Interviewer: How does a small helical binder cover a patch of hydrophobic strand and loop residues while accommodating the charged and polar groups around it? That is the problem posed by this site on a serine/threonine kinase related protein from Clostridium.

The target sequence, possibly a single domain, is: MNKDYENNCGLDLSGCKFLGEGHHGKVFLMEDGKVIKICTTVRSCKSEYLILKKVNGSKYFPKVYKYEYLYMIRDYVGGECMRDYIKTHGLSKVLALNVINLLEEFKRLKFTKIDIRCKDIFVQEKENVMVIDPKGCYSRHKKYPSHLIKGLKKSMYLEKFLKILKNERPDLYDEWILNGYLK

The starting minibinder is: MERNPLTPENRKRGEILLRFLREEYAKYRRTGDPEEGMTPSQMAHMLNIFLFLGVISQEEFDEAMREVEQ

This is the structural model for those sequences.
């Protein structure tokens, strides 16, 4: 038996802890604080990896370190999702601005889908935000954040968000009004 | 240091993942091209990861490793 196979080709997987399982794979926390994700298909793993690689350097997405077929190694993204976070902490000006800046980052990165759900935004220290898997960001077309708006309305924070947007980015506020995104 | 435990959900997904690995190994066997499919070293690497993380059983690992070592 070749011992190199038993060494995981240099990967140290000792002490990995299962963090979660979903439709898209299994995620384990490594002892060095990174995660290894086992994807359910090679296609989905490659697609997610290529997106993370393309957005690498953005503070809004985890850095990816390695990809081989069905697994990748990336930064751990902790924190509470925004949907749950705002139920207990409310929507601060800082959090709203960080979400606005996230949407502008999607535009800078040339995403064709400018939308995201509150449950898919993870709130970090000082209310910075991160997104792990921006599904459809280059394959779907959406120029306004309809799911974000619906989530803010459902949580009763849409008016506060729009007031902050109007005060801090009136150019974006006017664009949203002009294009009818807020009907 | 212990391997992650097998659960019924892990086992179901493990079967799908193993079938995919075997298909990729067969592709390499047919073409002889390390860029077309999964080489023996890559197959063994993935099998070790799956075993350690509790995605496949020891029996599944041993069976698949015999295919690679043949």
């Amino acid at each position: 038996m070749n011992k190199d196979y038993e060494n995981n080709c240099g990967l140290d997987l000792s002490g990995c802890k299962f963090l979660g399982e979903g439709h898209h794979g299994k995620v384990f926390l490594m002892e060095d604080g990174k995660v290894i994700k086992i994807c359910t298909t090679v296609r989905s793993c490659k697609s997610e990896y290529l997106i993370l690689k393309k957005v690498n350097g953005s503070k809004y997405f985890p850095k990816v370190y390695k990809y081989e077929y069905l697994y990748m190694i990336r930064d751990y993204v902790g924190g509470e999702c925004m949907r749950d976070y705002i139920k207990t902490h409310g929507l601060s000006k800082v959090l709203a601005l960080n979400v606005i800046n996230l949407l502008e980052e999607f535009k800078r990165l040339k995403f064709t889908k400018i939308d995201i759900r509150c449950k898919d935004i993870f709130v970090q220290e000082k209310e910075n935000v991160m997104v792990i898997d921006p599904k459809g960001c280059y394959s779907r077309h959406k120029k306004y954040p309809s799911h974000l708006i619906k989530g803010l309305k459902k949580s009763m924070y849409l008016e506060k968000f729009l007031k902050i947007l109007k005060n801090e980015r009136p150019d974006l506020y006017d664009e949203w009004i002009l294009n009818g995104y807020l009907k | 240091m212990e391997r992650n435990p097998l659960t019924p959900e892990n086992r179901k997904r493990g079967e799908i993942l193993l079938r995919f690995l075997r298909e990729e190994y067969a592709k390499y066997r047919r073409t002889g091209d390390p860029e077309e499919g999964m080489t023996p070293s890559q197959m063994a690497h993935m099998l070790n990861i799956f075993l350690f993380l509790g995605v496949i059983s020891q029996e599944e690992f041993d069976e698949a490793m015999r295919e690679v070592e043949q």

Designer: Every structure and outcome here is computed, not measured. Initially, the binder's second helix lays M46, I49, F50 and L53 across a target patch that includes L13, F28, I38 and Y71, while its first helix forms a salt bridge with target E21.

Interviewer: How does F20→L/H45→F rate as a change to binding?

Designer: Harmful, the prediction says. Binder F20 has no steady contact, but H45 rests against target C9 and hydrogen-bonds to E68 and Y71. Phenylalanine cannot make those bonds, a possible cause, though the substitutions come together and the variant cannot be placed reliably.

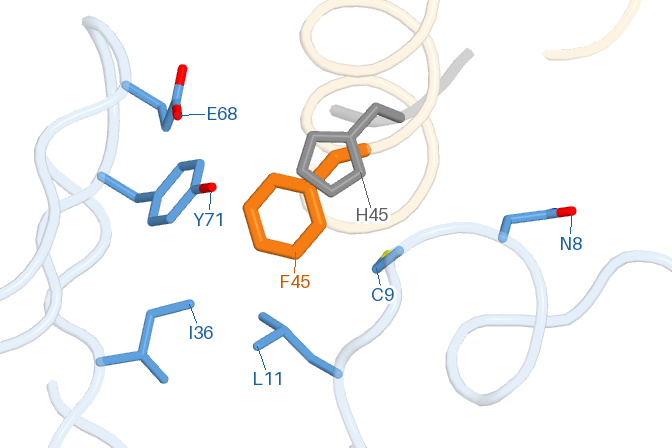
H45→F near target C9, E68 and Y71, with the old side chain gray, the new one orange and target residues blue. In every panel, a dashed line is a polar contact in that particular model; the description keeps to bonds found in a majority of the models.

Interviewer: Following F50→M, how does the binder compare with the baseline, our best design so far?

Designer: It is predicted to bind worse. Binder F50 lies against target I38, and flexible methionine may replace that rigid ring poorly, though its position is uncertain.

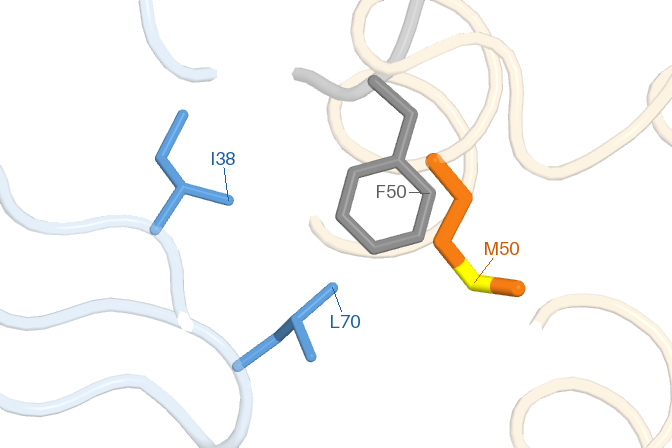
F50→M beside target I38 and L70.

Interviewer: Suppose N48→F were introduced. What would happen?

Designer: Binding is expected to weaken, so the start remains the baseline. Binder N48 touches target Y5 and hydrogen-bonds to its backbone. No dependable pose emerges, but losing the amide plausibly matters.

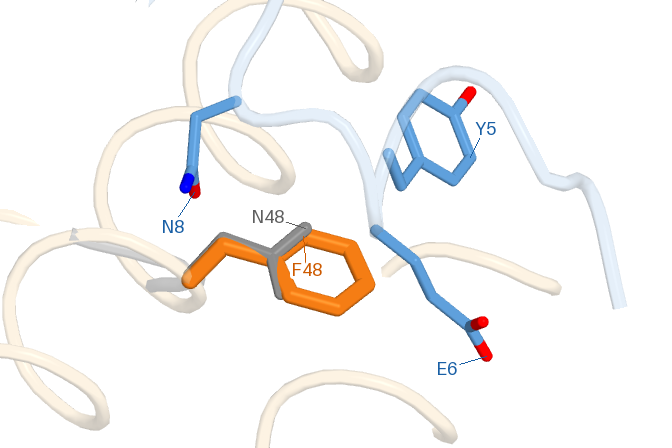
N48→F overlaid on the earlier pose, near target Y5, E6 and N8.

Interviewer: Would M38→A leave it binding any differently?

Designer: Yes, far more strongly in the prediction, and this becomes the baseline. In the binder's loop, alanine keeps methionine's contact with target Y69 and adds a backbone hydrogen bond to it. Elsewhere, binder E2 and N4 gain hydrogen bonds to target S14 and L13. The smaller side chain may let the loop settle closer.

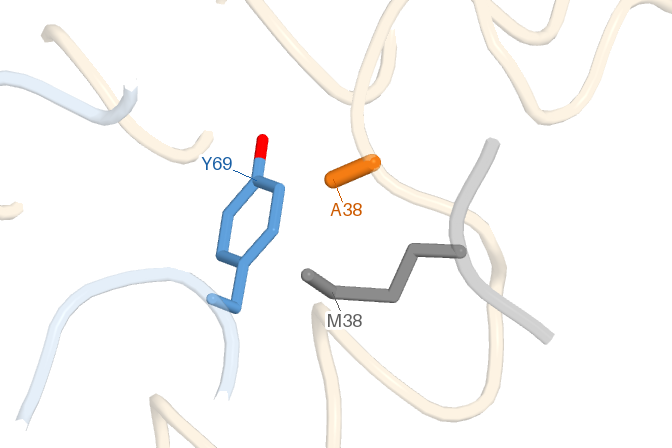
M38→A beside target Y69.

Interviewer: Is binding preserved, improved or reduced following F52→Y?

Designer: Preserved, as modelled. Either ring sits against target L13, so the hydroxyl seems to add little. Binder H45 loses some packing with target E68, and the baseline keeps F52.

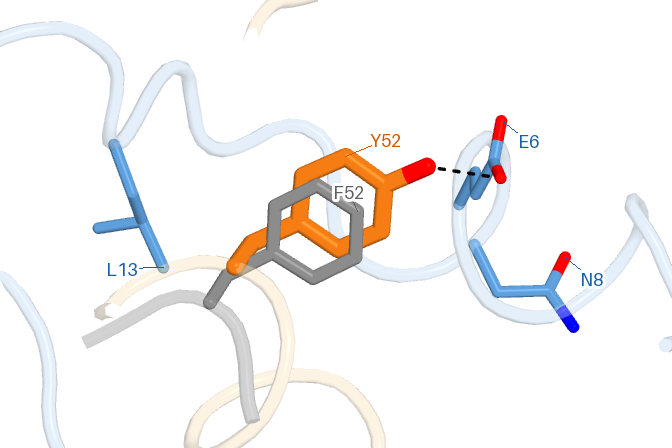
F52→Y near target E6, N8 and L13.

Interviewer: Does the R13→N/N48→L variant bind less well?

Designer: Yes, far less well, by prediction. Asparagine lacks the charge for binder R13's salt bridge to target E21, and leucine cannot reproduce the hydrogen bond to target Y5. Either loss could matter, and there is no trustworthy pose to inspect.

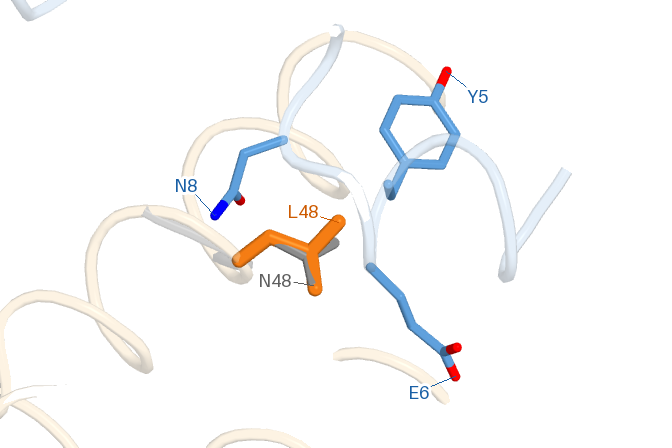
N48→L overlaid on the earlier pose, near target Y5, E6 and N8.

Interviewer: How would you rate K12→N?

Designer: Harmful to predicted binding. This first-helix position keeps its contact with target E21 and its backbone bond to target K26, even adding a hydrogen bond to E21. The contacts don't explain the decline, though removing a positive charge near glutamate might.

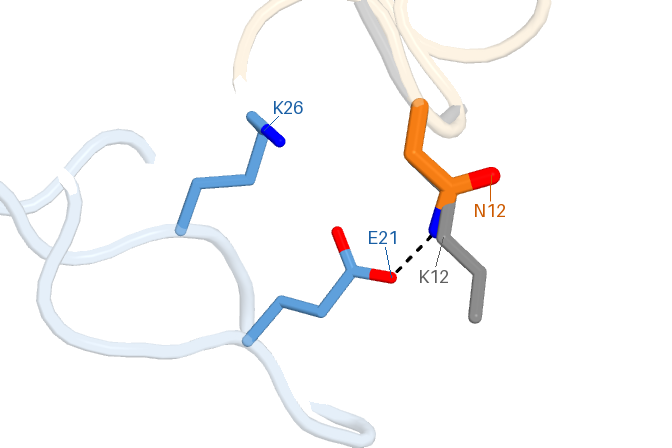
K12→N beside target E21 and K26.

Interviewer: How does R13→K/N48→Q compare with the baseline?

Designer: Its computed binding is far worse. Lysine retains the salt bridge to target E21, but glutamine loses the bond to target Y5 and only grazes N7 and N8. Binder E2 also loses its bond to target S14. The longer amide may be misplaced, although this trial doesn't isolate it.

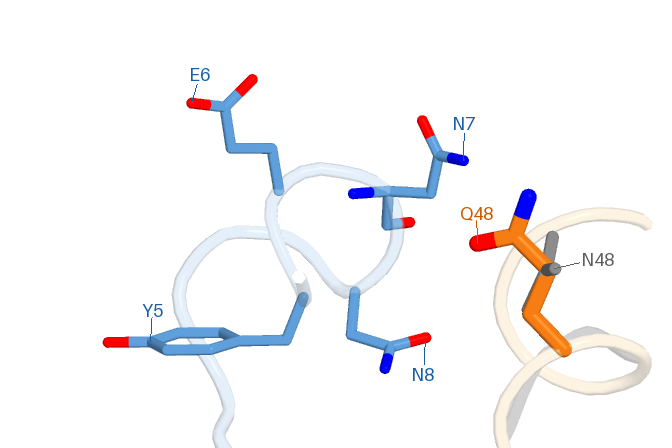
N48→Q near target Y5, N7 and N8.

Interviewer: What would happen with E9→R/L53→Y?

Designer: Binding is expected to weaken greatly. In the baseline, binder E9 contacts target F18 and K26, while L53 nestles among target L13, C16, F28, I36 and I38. The variant's placement is unresolved, and either charge reversal or added bulk could be responsible.

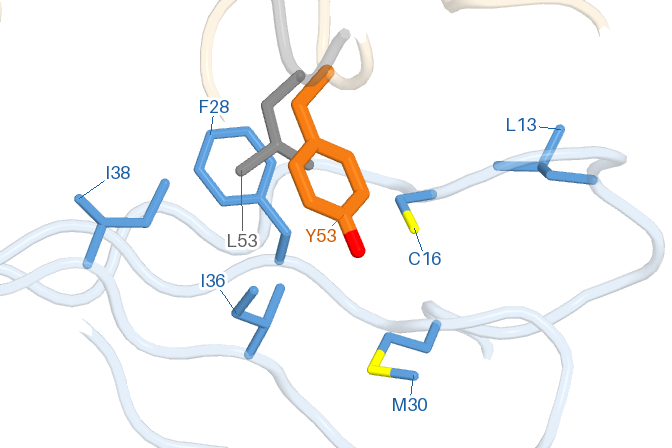
L53→Y among target L13, C16, F28, I36 and I38.

Interviewer: Would L53→Y alone bind any differently from the baseline?

Designer: Yes, far more weakly in the prediction, again without a reliable pose. This substitution is therefore damaging by itself. The hydrophobic pocket around leucine probably cannot accommodate a larger ring with a polar hydroxyl.

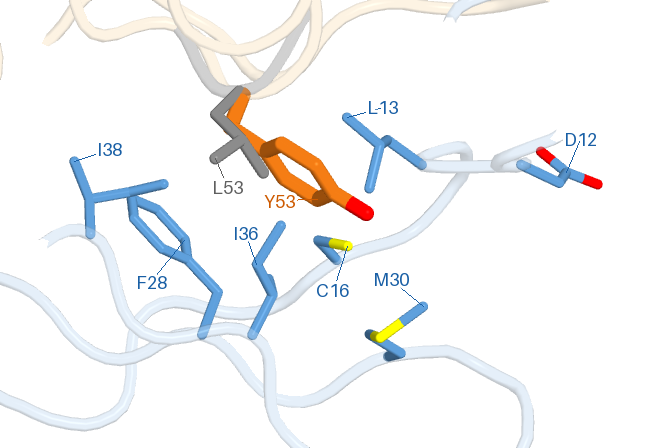
L53→Y overlaid on the earlier pose, among target L13, C16, F28, I36 and I38.

Interviewer: Does E9→N/F52→H preserve, improve or reduce binding?

Designer: It reduces modelled binding. Histidine still meets target L13, but binder N9 gives up the packing with target F18 and the backbone bond to K26. Binder E2 and N10 lose backbone bonds too, suggesting a loosened amino-terminal region, though the more polar histidine may contribute.

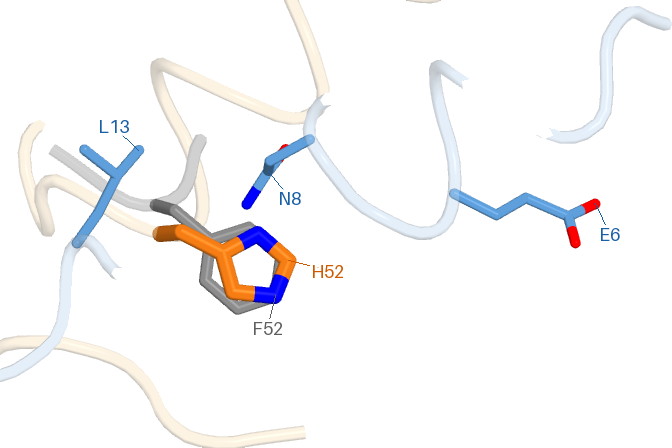
F52→H near target E6, N8 and L13.

Interviewer: Does I16→E/H45→N bind less well?

Designer: No, it is predicted to bind better, and both substitutions enter the baseline. Binder position 16 has no steady contact before or after. N45 keeps only target C9, giving up histidine's hydrogen bonds to target E68 and Y71, so those appear dispensable here. Binder R13 gains a bond to the backbone of target G22, but the contacts don't clearly explain the improvement.

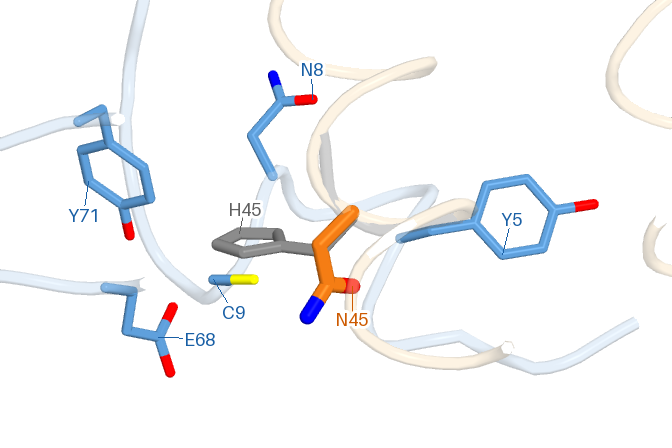
H45→N near target C9, E68 and Y71.

Interviewer: Suppose R13→P/I49→L were introduced?

Designer: Predicted binding would fall sharply. Leucine keeps target L13 and Y71 and adds I36 and I38. Proline trades the bond to target G22 for contact with F18 and K26, while binder E2, E9 and N10 lose backbone bonds. Lacking a backbone NH, proline may distort the first helix, though leucine's share is unknown.

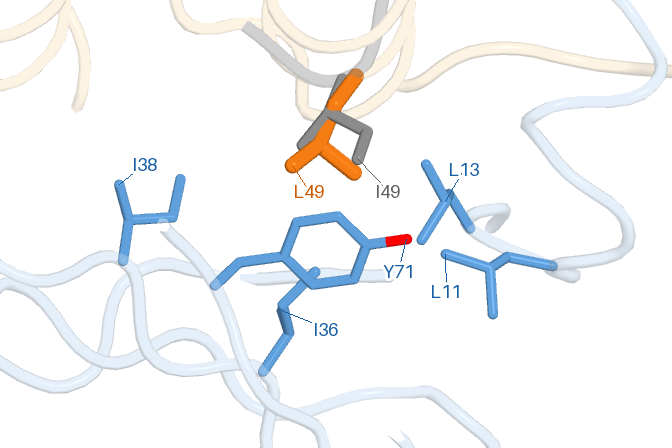
I49→L among target L13, I36, I38 and Y71.

Interviewer: How do you rate E2→K/F20→L?

Designer: Beneficial, as computed, and both carry forward. Lysine merely brushes target S14, where glutamate made a backbone bond. Binder F20, which in this baseline touches target T41, V42 and L70, gives way to leucine against T40. The pose shifts, bringing binder R13 onto target F18 and K26 as binder E9 leaves them. That reseating may help, but neither substitution earns sole credit, and F20→L also appeared in the unfavorable first trial.

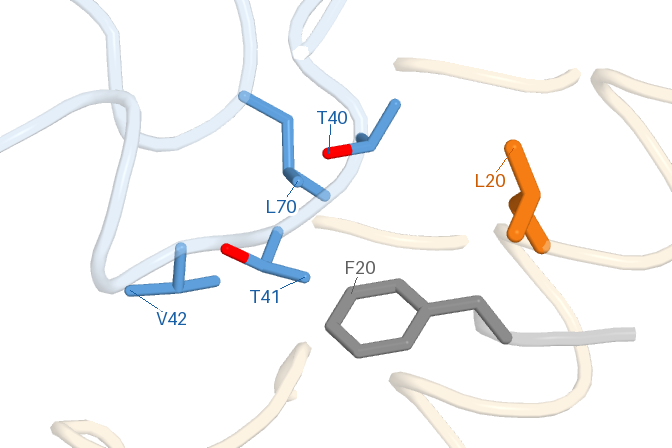
F20→L near target T40, T41, V42 and L70.

Interviewer: Following E24→D/E36→A, how does binding compare?

Designer: It is predicted to be far worse. On the first helix, the shorter aspartate leaves target T41 and hydrogen-bonds to Y69. In the loop, alanine removes the salt bridge to target R43. The binder shifts, gaining contacts with target Y69 but losing the bridge from its own E35 to target K46. The new packing apparently cannot make up for those charge pairs.

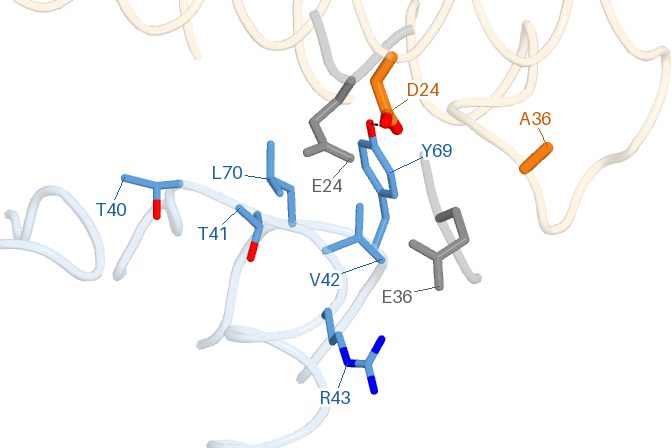
E24→D/E36→A near target T41, R43 and Y69.

Interviewer: Would K2→V make any difference to binding?

Designer: Essentially none in the prediction, so K2 stays. Valine restores the backbone bond to target S14, which suggests that this bond alone counts for little.

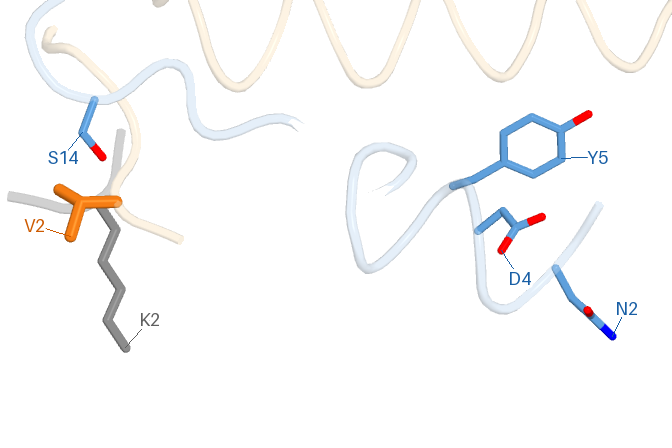
K2→V near target D4, Y5 and S14.

Interviewer: Is binding preserved, improved or reduced with E16→L/E35→K?

Designer: Reduced, as modelled. Binder E16 now forms a salt bridge with target K26, despite lying near target E21, and binder E35 pairs with target K46. Neither replacement holds a steady contact, and the pose shifts. Losing acids opposite these lysines is a plausible cause.

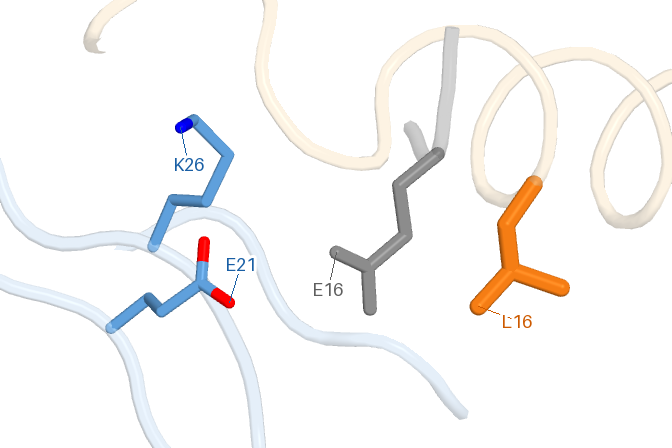
E16→L beside target E21 and K26.

Interviewer: Which design ranks highest overall?

Designer: The one carrying E2→K/I16→E/F20→L/M38→A/H45→N. Its interface is confidently modelled, and its predicted binding is far better than the start's.

Its sequence is: MKRNPLTPENRKRGEELLRLLREEYAKYRRTGDPEEGATPSQMANMLNIFLFLGVISQEEFDEAMREVEQ

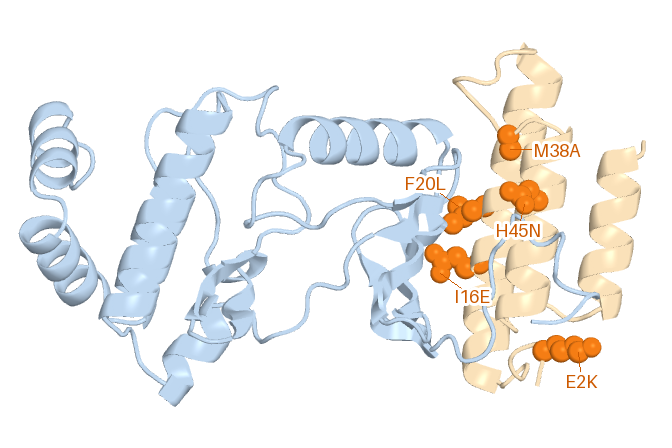
The final complex, with the target pale blue, the binder pale orange and side chains that differ from the start as orange spheres.

Interviewer: What does this target want from a binder?

Designer: The predictions favor a hydrophobic center of binder M46, I49, F50 and L53, with phenylalanine over methionine at 50 and leucine over tyrosine at 53. Around it, they favor acids at binder 16, 35 and 36, facing target K26, K46 and R43 respectively, although that evidence comes from paired substitutions. The clearest single gain is a small alanine at binder 38.

They also favor keeping binder K12, R13 and N48, while positions 2 and 52 tolerate some change. They argue against bulky polar rings in the central pocket, longer or hydrophobic replacements for N48, and probably proline in the first helix. Extra contacts alone do not guarantee better predicted binding.